Side-chain changes in a minibinder against molybdopterin molybdotransferase

The target is molybdopterin molybdotransferase from Rhabditida: MNANFKIISVSDSSHAGTRVDESGPKLVELVDKSLKVNATVNVGSPTVVPDDVKEIRKALLEKCKNSDVIITTGGTGFSKRDVTPEATLEVIERRCNGMEIAMHTGSLKVTPMAALSRAIVGIRGGTLIINMPGSVKAVKECWEILEPVLNHALDLLKDTDDGSQHQRMK

The starting design is a 77-residue minibinder: GTQDLLYQAEYAIWMSDDAAGKAMPLAEDLVEIVRGSPDYERQFDELLDQYEEAIREFAAKGNPAAQNLVRRMDARR

Modelled complex:
């Protein structure tokens, strides 16, 4: 199976250049090395955006055009600048409650602070969109939780996209 | 209180690398705050052990508070 992944790092400081983004590149590495996400996986360098609803929504909509999976990292906590879930809700057409439950349940086994994550998972067209927290440790944990089901989820999205456009263009 | 500070440090380190760097001085302050309370000392040392990789990375990049935390972790072993 061929799967296009896109990574969006949501961080004011990384966007401004005052801190080097680390969780985005870690996700690129995890996706590239995955033996469970089958065969041909294409993932580019992370896109970095500020913690702004309009910028996050714009990046999500642009990447949906030619991605099977979009993973965001950052902006999922309780700070007023944490708006990734709100931007994601403006983009998705269907919520993936089961994957959200799996991710949050797995993270709660690691730390009670995972109860304060507002990360969501959803679908727009044929694209799966997954929010993750903005730390290297948390993205490794969330990836390991979701990785086993990704191939099947993508197969189901391609098989059930009858009448919808998997084409990302005109 | 002390429990709130422990949770504040843990939240910052797990939720966001941006926040984690700024939380290192808070975690360093916890060294003295937990002193003399066996339960809080245990919780604090467990927190440091759980996030050791992140703390060592901040220390390697020059964060002075993280460097002090690494010294505490090394001294316990």
């Amino acid at each position: 199976m061929n799967a296009n992944f896109k990574i969006i790092s949501v961080s004011d400081s990384s966007h401004a250049g005052t801190r080097v983004d680390e969780s985005g590149p870690k996700l690129v590495e995890l996706v590239d090395k995955s033996l469970k996400v089958n065969a041909t996986v294409n993932v580019g360098s992370p896109t970095v955006v500020p913690d702004d609803v309009k910028e996050i929504r714009k990046a999500l909509l642009e990447k949906c055009k030619n991605s099977d999976v979009i993973i965001t990292t950052g902006g999922t906590g309780f700070s007023k600048r944490d708006v990734t879930p709100e931007a994601t809700l403006e983009v998705i057409e269907r919520r993936c409650n089961g994957m959200e439950i799996a991710m949050h349940t797995g993270s709660l086994k690691v730390t009670p602070m995972a109860a304060l994550s507002r990360a969501i998972v959803g679908i727009r067209g044929g694209t799966l969109i997954i929010n993750m927290p903005g730390s290297v440790k948390a993205v490794k944990e969330c990836w390991e939780i979701l990785e086993p089901v990704l191939n099947h989820a993508l197969d189901l999205l391609k098989d059930t996209d009858d009448g919808s456009q998997h084409q990302r263009m005109k | 209180g002390t429990q709130d500070l422990l949770y504040q440090a843990e939240y910052a380190i797990w939720m966001s690398d941006d926040a984690a760097g700024k939380a290192m001085p808070l975690a360093e302050d916890l060294v003295e705050i937990v002193r003399g309370s066996p339960d809080y000392e245990r919780q604090f040392d467990e927190l440091l052990d759980q996030y050791e990789e992140a703390i060592r990375e901040f220390a390697a990049k020059g964060n002075p508070a993280a460097q002090n935390l690494v010294r505490r972790m090394d001294a316990r072993r």

The site combines nonpolar side chains, including target Met113, Ala114, Leu116 and Pro133, with accessible backbone at Phe78 and from Gly134 to Val136. Charged target residues such as Arg19, Glu22, Lys137 and Glu141 also contribute. The binder meets this surface with Tyr7, Glu10, Tyr11, Trp14 and Met15 on helix 1, Asp17 and Asp18 on helix 2, and several residues of helix 3. All structures and binding effects described here are computed predictions rather than measurements.

Each trial alters the current lead, the best design so far, which at first is the starting design.

1. With p.Glu10Gln + p.Asp18Pro, the modelled interface deteriorates sharply. In the current lead, binder Glu10 hydrogen-bonds to target Thr111 and rests against Met113, while binder Asp18 hydrogen-bonds to target Ser11 and Ser13 and forms a salt bridge with Arg19. The variant cannot be placed reliably on the target. Two negative charges are gone and proline may distort helix 2, but the effects cannot be separated. Neither mutation is kept.

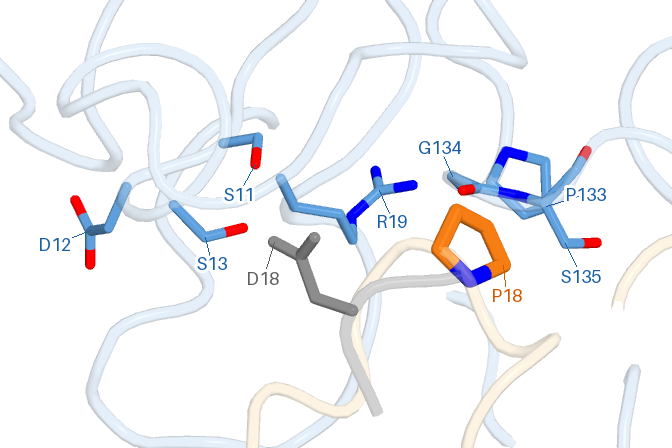
Binder p.Asp18Pro, overlaid on the earlier design's pose, with the old side chain gray, the new one orange and target residues, including Ser11, Ser13 and Arg19, blue. Throughout, dashed lines are the polar contacts of just the one model drawn; the description keeps to bonds found in a majority of the models.

2. The predicted effect of p.Trp14Phe is strongly negative. Binder Trp14 lies among target Ser107, Thr111, Ala114, Ser117, Pro133 and Ala138, and hydrogen-bonds to Glu141. Phenylalanine is smaller and has no ring NH to donate, which may explain why no dependable binding mode emerges. Trp14 stays.

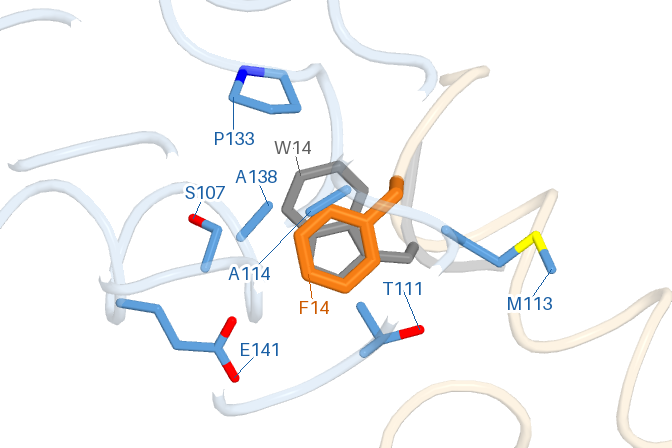
Binder p.Trp14Phe among target Ser107, Thr111, Ala114, Pro133, Ala138 and Glu141.

3. With p.Gln50Arg, on helix 3, the modelled interface improves. Binder Gln50 hydrogen-bonds to the backbone of target Val110, whereas arginine only grazes Val110 and Lys137, so the local contacts do not explain the gain. Elsewhere, binder Ser16 gains a backbone hydrogen bond with target Ser135. Binder Asp17 trades contacts with target Gly134 and Ser135 for bonds to Ser11 and Arg19, and is no longer close to the like-charged Glu22. Arg50 is carried forward.

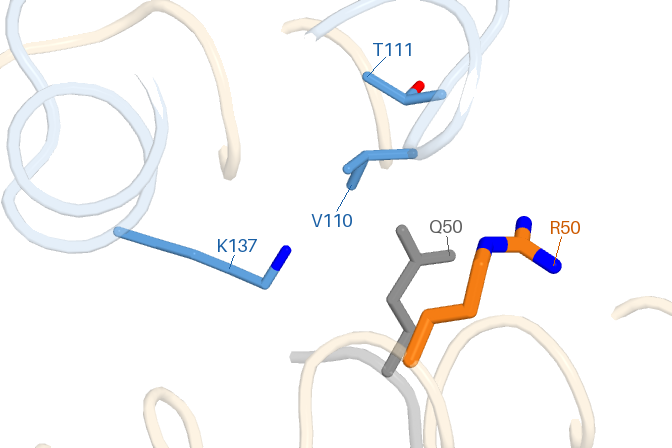
Binder p.Gln50Arg beside target Val110, Thr111 and Lys137.

4. The p.Tyr11Trp variant is far inferior by the score. Binder Tyr11 hydrogen-bonds to the backbone of target Phe78 and lies against Met113 and Leu116. Tryptophan yields no trustworthy placement, perhaps because its broader ring fits poorly and lacks the hydroxyl. The current lead stands.

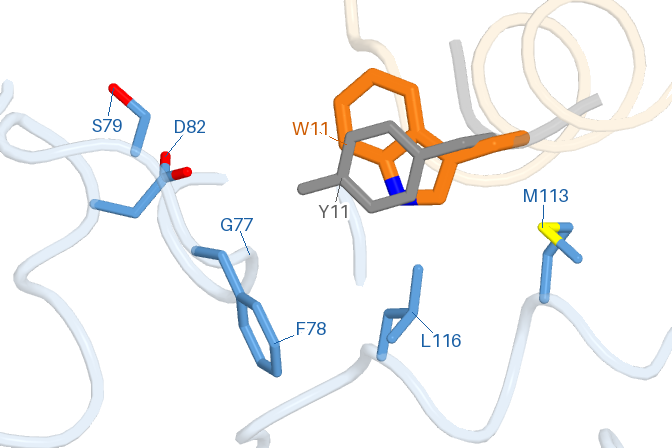
Binder p.Tyr11Trp near target Phe78, Met113 and Leu116.

5. At the same position, p.Tyr11Glu has a large negative predicted effect. Glutamate still touches target Met113 and Leu116, but the bond to Phe78 disappears and the binder shifts. Binder Met15, Ser16 and Asp17 lose contacts with target Ser117, Ser135 and Ser11, respectively. Taken with trial 4, this suggests that the site suits tyrosine's particular pairing of ring and hydroxyl. Tyr11 is retained.

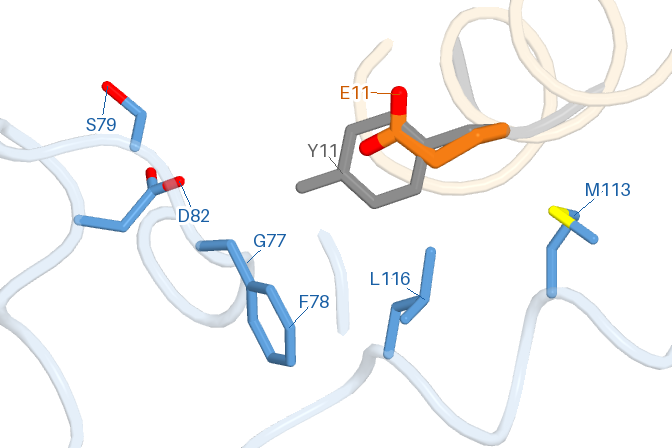
Binder p.Tyr11Glu with target Phe78, Asp82, Met113 and Leu116.

6. On introducing p.Met15Trp, the modelled interface deteriorates greatly. Binder Met15 fits against target Gly77, Leu116, Ser117 and Pro133, and shares a backbone hydrogen bond with Gly134. A bulky, rigid ring probably cannot follow the path of flexible methionine, although the variant's position is too uncertain to confirm this. The mutation is dropped.

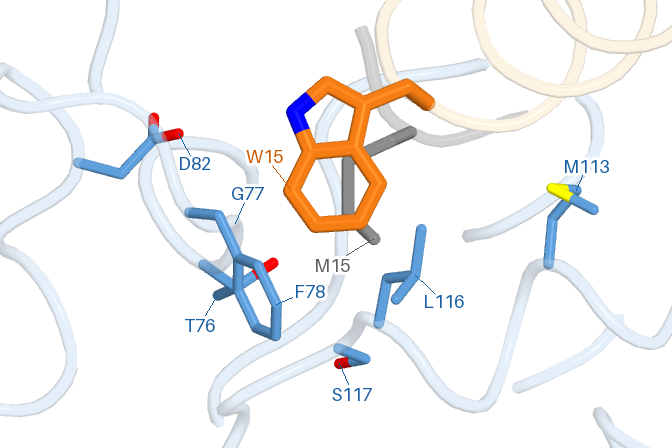
Binder p.Met15Trp near target Gly77, Leu116 and Ser117.

7. The mutation p.Glu10Leu gives a design much inferior by the score. No reliable complex is predicted. Leucine could in principle cover target Met113, as glutamate does, but its side chain cannot hydrogen-bond to Thr111. A polar group therefore seems important at binder position 10, and leucine is not adopted.

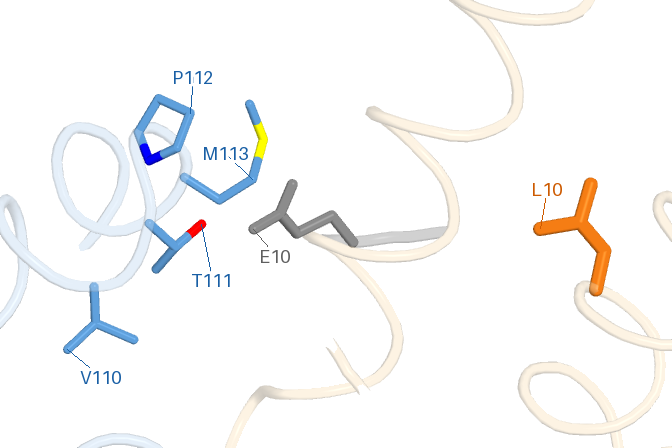
Binder p.Glu10Leu, overlaid on the earlier design's pose, beside target Thr111 and Met113.

8. For p.Asp17Glu, the predicted effect is strongly negative. In the current lead, binder Asp17 hydrogen-bonds to target Ser11 and makes a salt bridge with Arg19. Glutamate loses both, instead forming a backbone hydrogen bond with target Gly134 and touching Ser135. Binder Ser16 loses its bond to target Ser135, and binder Asp18 gives up packing against target Arg19 while gaining a bond to Ser13. Since the charge is unchanged, the extra methylene is the likely difficulty. Asp17 remains.

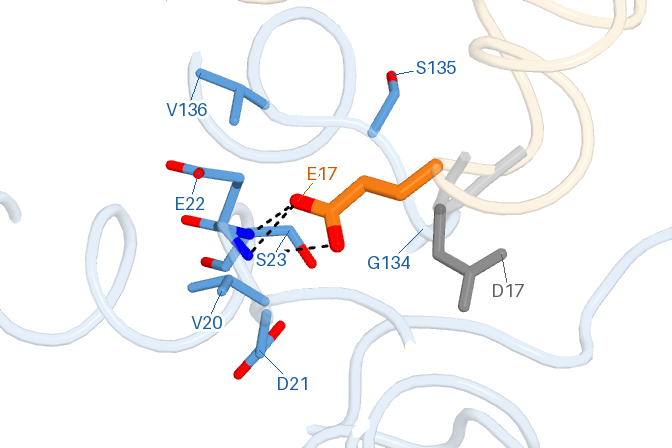
Binder p.Asp17Glu with target Glu22, Gly134, Ser135 and Val136.

9. Combining p.Tyr11Glu + p.Ser16Asp makes the modelled interface deteriorate severely. In the current lead, binder Tyr11 and the loop residue Ser16 bond to the backbones of target Phe78 and Ser135, respectively; the variant has no well-defined placement. Because p.Tyr11Glu is very damaging alone, the result says little about Asp16. The pair is set aside.

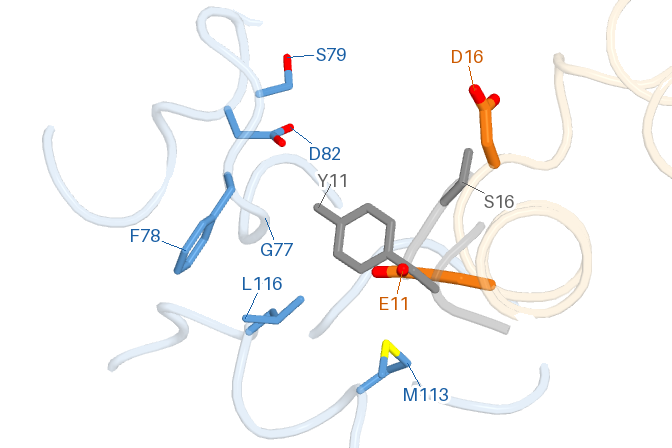
The binder variant p.Tyr11Glu + p.Ser16Asp, overlaid on the earlier design's pose, near target Phe78, Met113 and Leu116.

10. Combining p.Tyr7Asn + p.Glu10Asp gives a design superior by the score. Both smaller helix 1 residues still contact target Met113, and binder Asp10 preserves the hydrogen bond to target Thr111. Binder Asp17 returns to target Gly134 and Ser135, near Glu22, losing its hydrogen bonds to Ser11 and Arg19, while binder Ser16 loses its backbone bond. The shorter side chains may let the helix sit more comfortably, but neither can be credited alone. Both join the current lead.

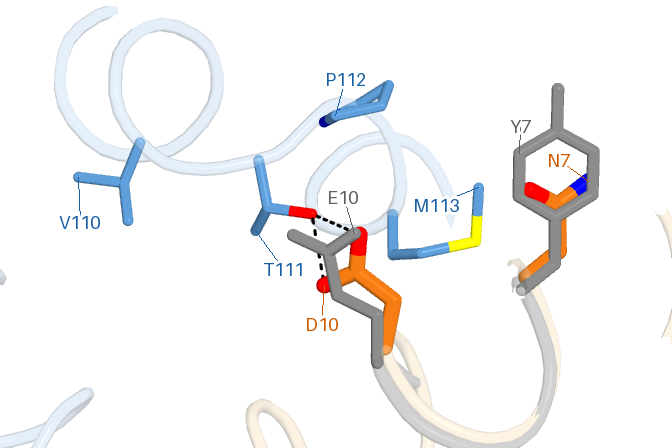
Binder p.Tyr7Asn + p.Glu10Asp beside target Val110, Thr111, Pro112 and Met113.

11. On its own, p.Ser16Asp has a positive predicted effect. Both the old and new loop residues only brush target Gly134 and Ser135. Binder Lys61 gains packing against target Glu22, and binder Asp18 loses its salt bridge with target Arg19. These contacts offer no clear explanation. One possibility is that a negative charge suits the nearby start of the target helix bearing Lys137, since helix N-termini carry partial positive charge. Asp16 is kept, showing how a damaging partner, as in trial 9, can obscure a useful mutation.

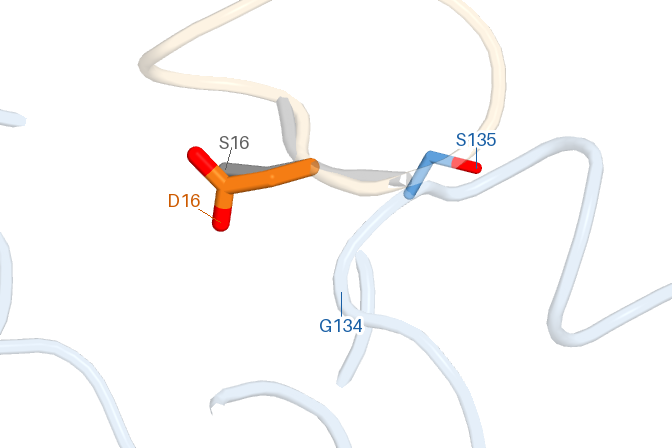
Binder p.Ser16Asp next to target Gly134 and Ser135.

12. With the reversion p.Arg50Gln, the modelled interface deteriorates. In the current lead, binder Arg50 now hydrogen-bonds to the backbone of target Val110 and lies along Val110 and Thr111, whereas glutamine makes only glancing contact. Binder Lys61 also loses its packing against target Glu22, although binder Asp17 gains a salt bridge with target Arg19. Arginine's longer reach may help, and the ranking agrees with trial 3. Arg50 stays.

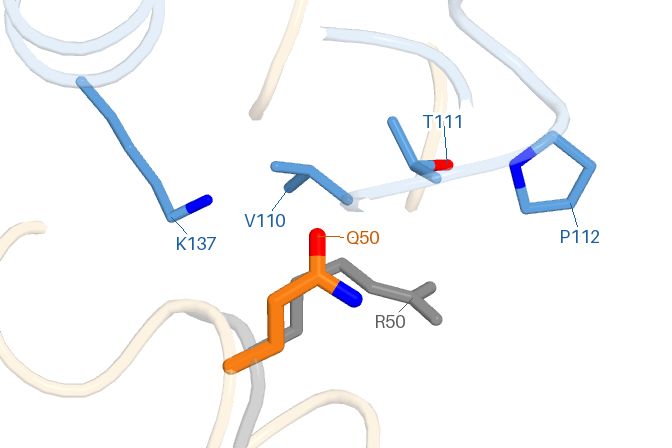
Binder p.Arg50Gln near target Val110, Thr111 and Lys137.

13. The p.Asp16Gln variant is far inferior by the score. Like aspartate, glutamine hardly meets the target, just brushing Gly134. Binder Asp17 loses its hydrogen bond to the backbone of target Val136, and binder Lys61 its packing against target Glu22, while binder Met15 and Asp17 gain packing against target Leu116 and Gly134, respectively. Position 16 may thus act through charge or loop shape more than direct contact. Asp16 is retained.

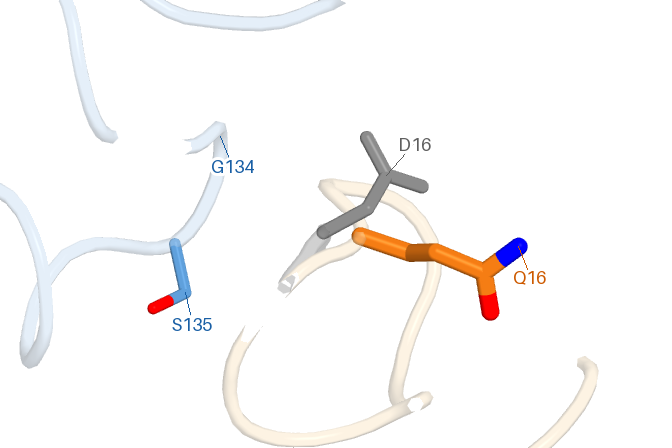
Binder p.Asp16Gln next to target Gly134 and Ser135.

14. The predicted effect of p.Met15Leu + p.Asp16Gly is heavily negative. In the current lead, binder Met15 contacts target Gly77 and Ser117 and bonds to Gly134 through its backbone, while binder Asp16 skims the surface. The variant cannot be positioned with confidence. Branched leucine may fit badly, and glycine removes a charge and may loosen the loop; either or both could be responsible. Neither is carried forward.

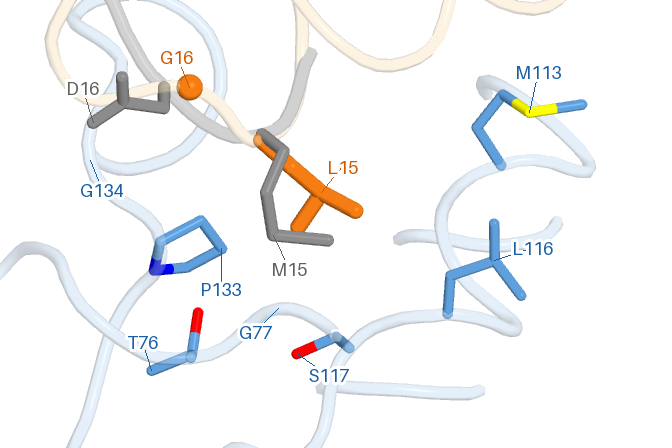
The binder variant p.Met15Leu + p.Asp16Gly with target Gly77, Leu116, Ser117 and Gly134.

15. With p.Tyr51His, on helix 3, the design is inferior by the score. Either ring rests against target Lys137, and binder Trp14 and Arg50 even gain contacts with that lysine, so the contacts do not account for the decline. Tyrosine's larger ring may cover the lysine's hydrocarbon stem better. Tyr51 remains.

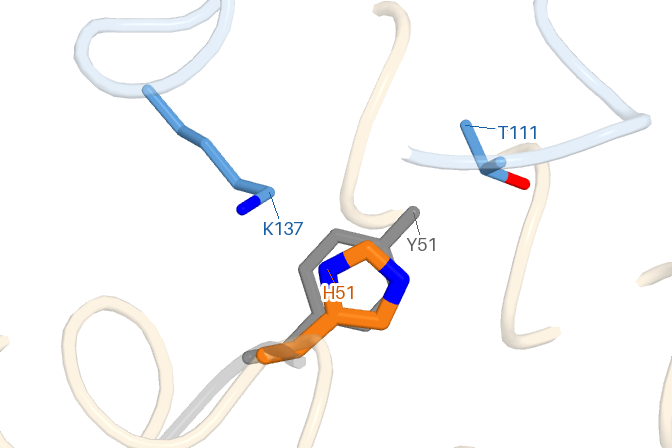
Binder p.Tyr51His beside target Thr111 and Lys137.

The best design overall comes from trial 11. It carries p.Tyr7Asn + p.Glu10Asp + p.Ser16Asp + p.Gln50Arg and is far superior to the starting design by the score.

Its sequence is: GTQDLLNQADYAIWMDDDAAGKAMPLAEDLVEIVRGSPDYERQFDELLDRYEEAIREFAAKGNPAAQNLVRRMDARR

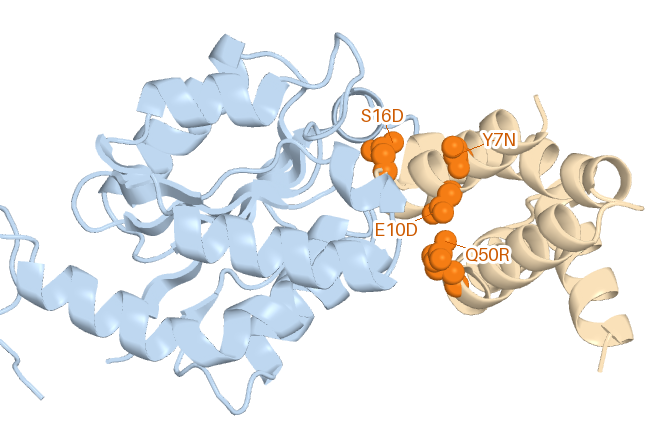
The whole final complex, with the target pale blue, the binder pale orange and the side chains that differ from the start (Asn7, Asp10, Asp16 and Arg50) as orange spheres.

Against this target, the predictions favor a closely fitted core on binder helix 1: tyrosine at 11 to reach the backbone of target Phe78, tryptophan at 14 to combine broad packing with a bond to target Glu141, and flexible methionine at 15 beside target Gly77 and Ser117. At binder position 10 they favor an acidic side chain that can bond to target Thr111, with the best result from Asp10 paired with Asn7.

Around that core, they favor aspartate at binder positions 16 and 17, facing target Gly134 to Val136, along with arginine at 50 near target Val110 and tyrosine at 51 against target Lys137. Binder Asp18 and Lys61 contact target Arg19 and Glu22, respectively, though neither is varied alone.

The predictions most strongly disfavor tryptophan or glutamate at binder position 11, phenylalanine at 14, tryptophan at 15, leucine at 10, glutamine at 16 and glutamate at 17. Gln10 with Pro18, and Leu15 with Gly16, are disfavored as pairs. Even changes that preserve charge or aromatic character can carry a large predicted cost at this site.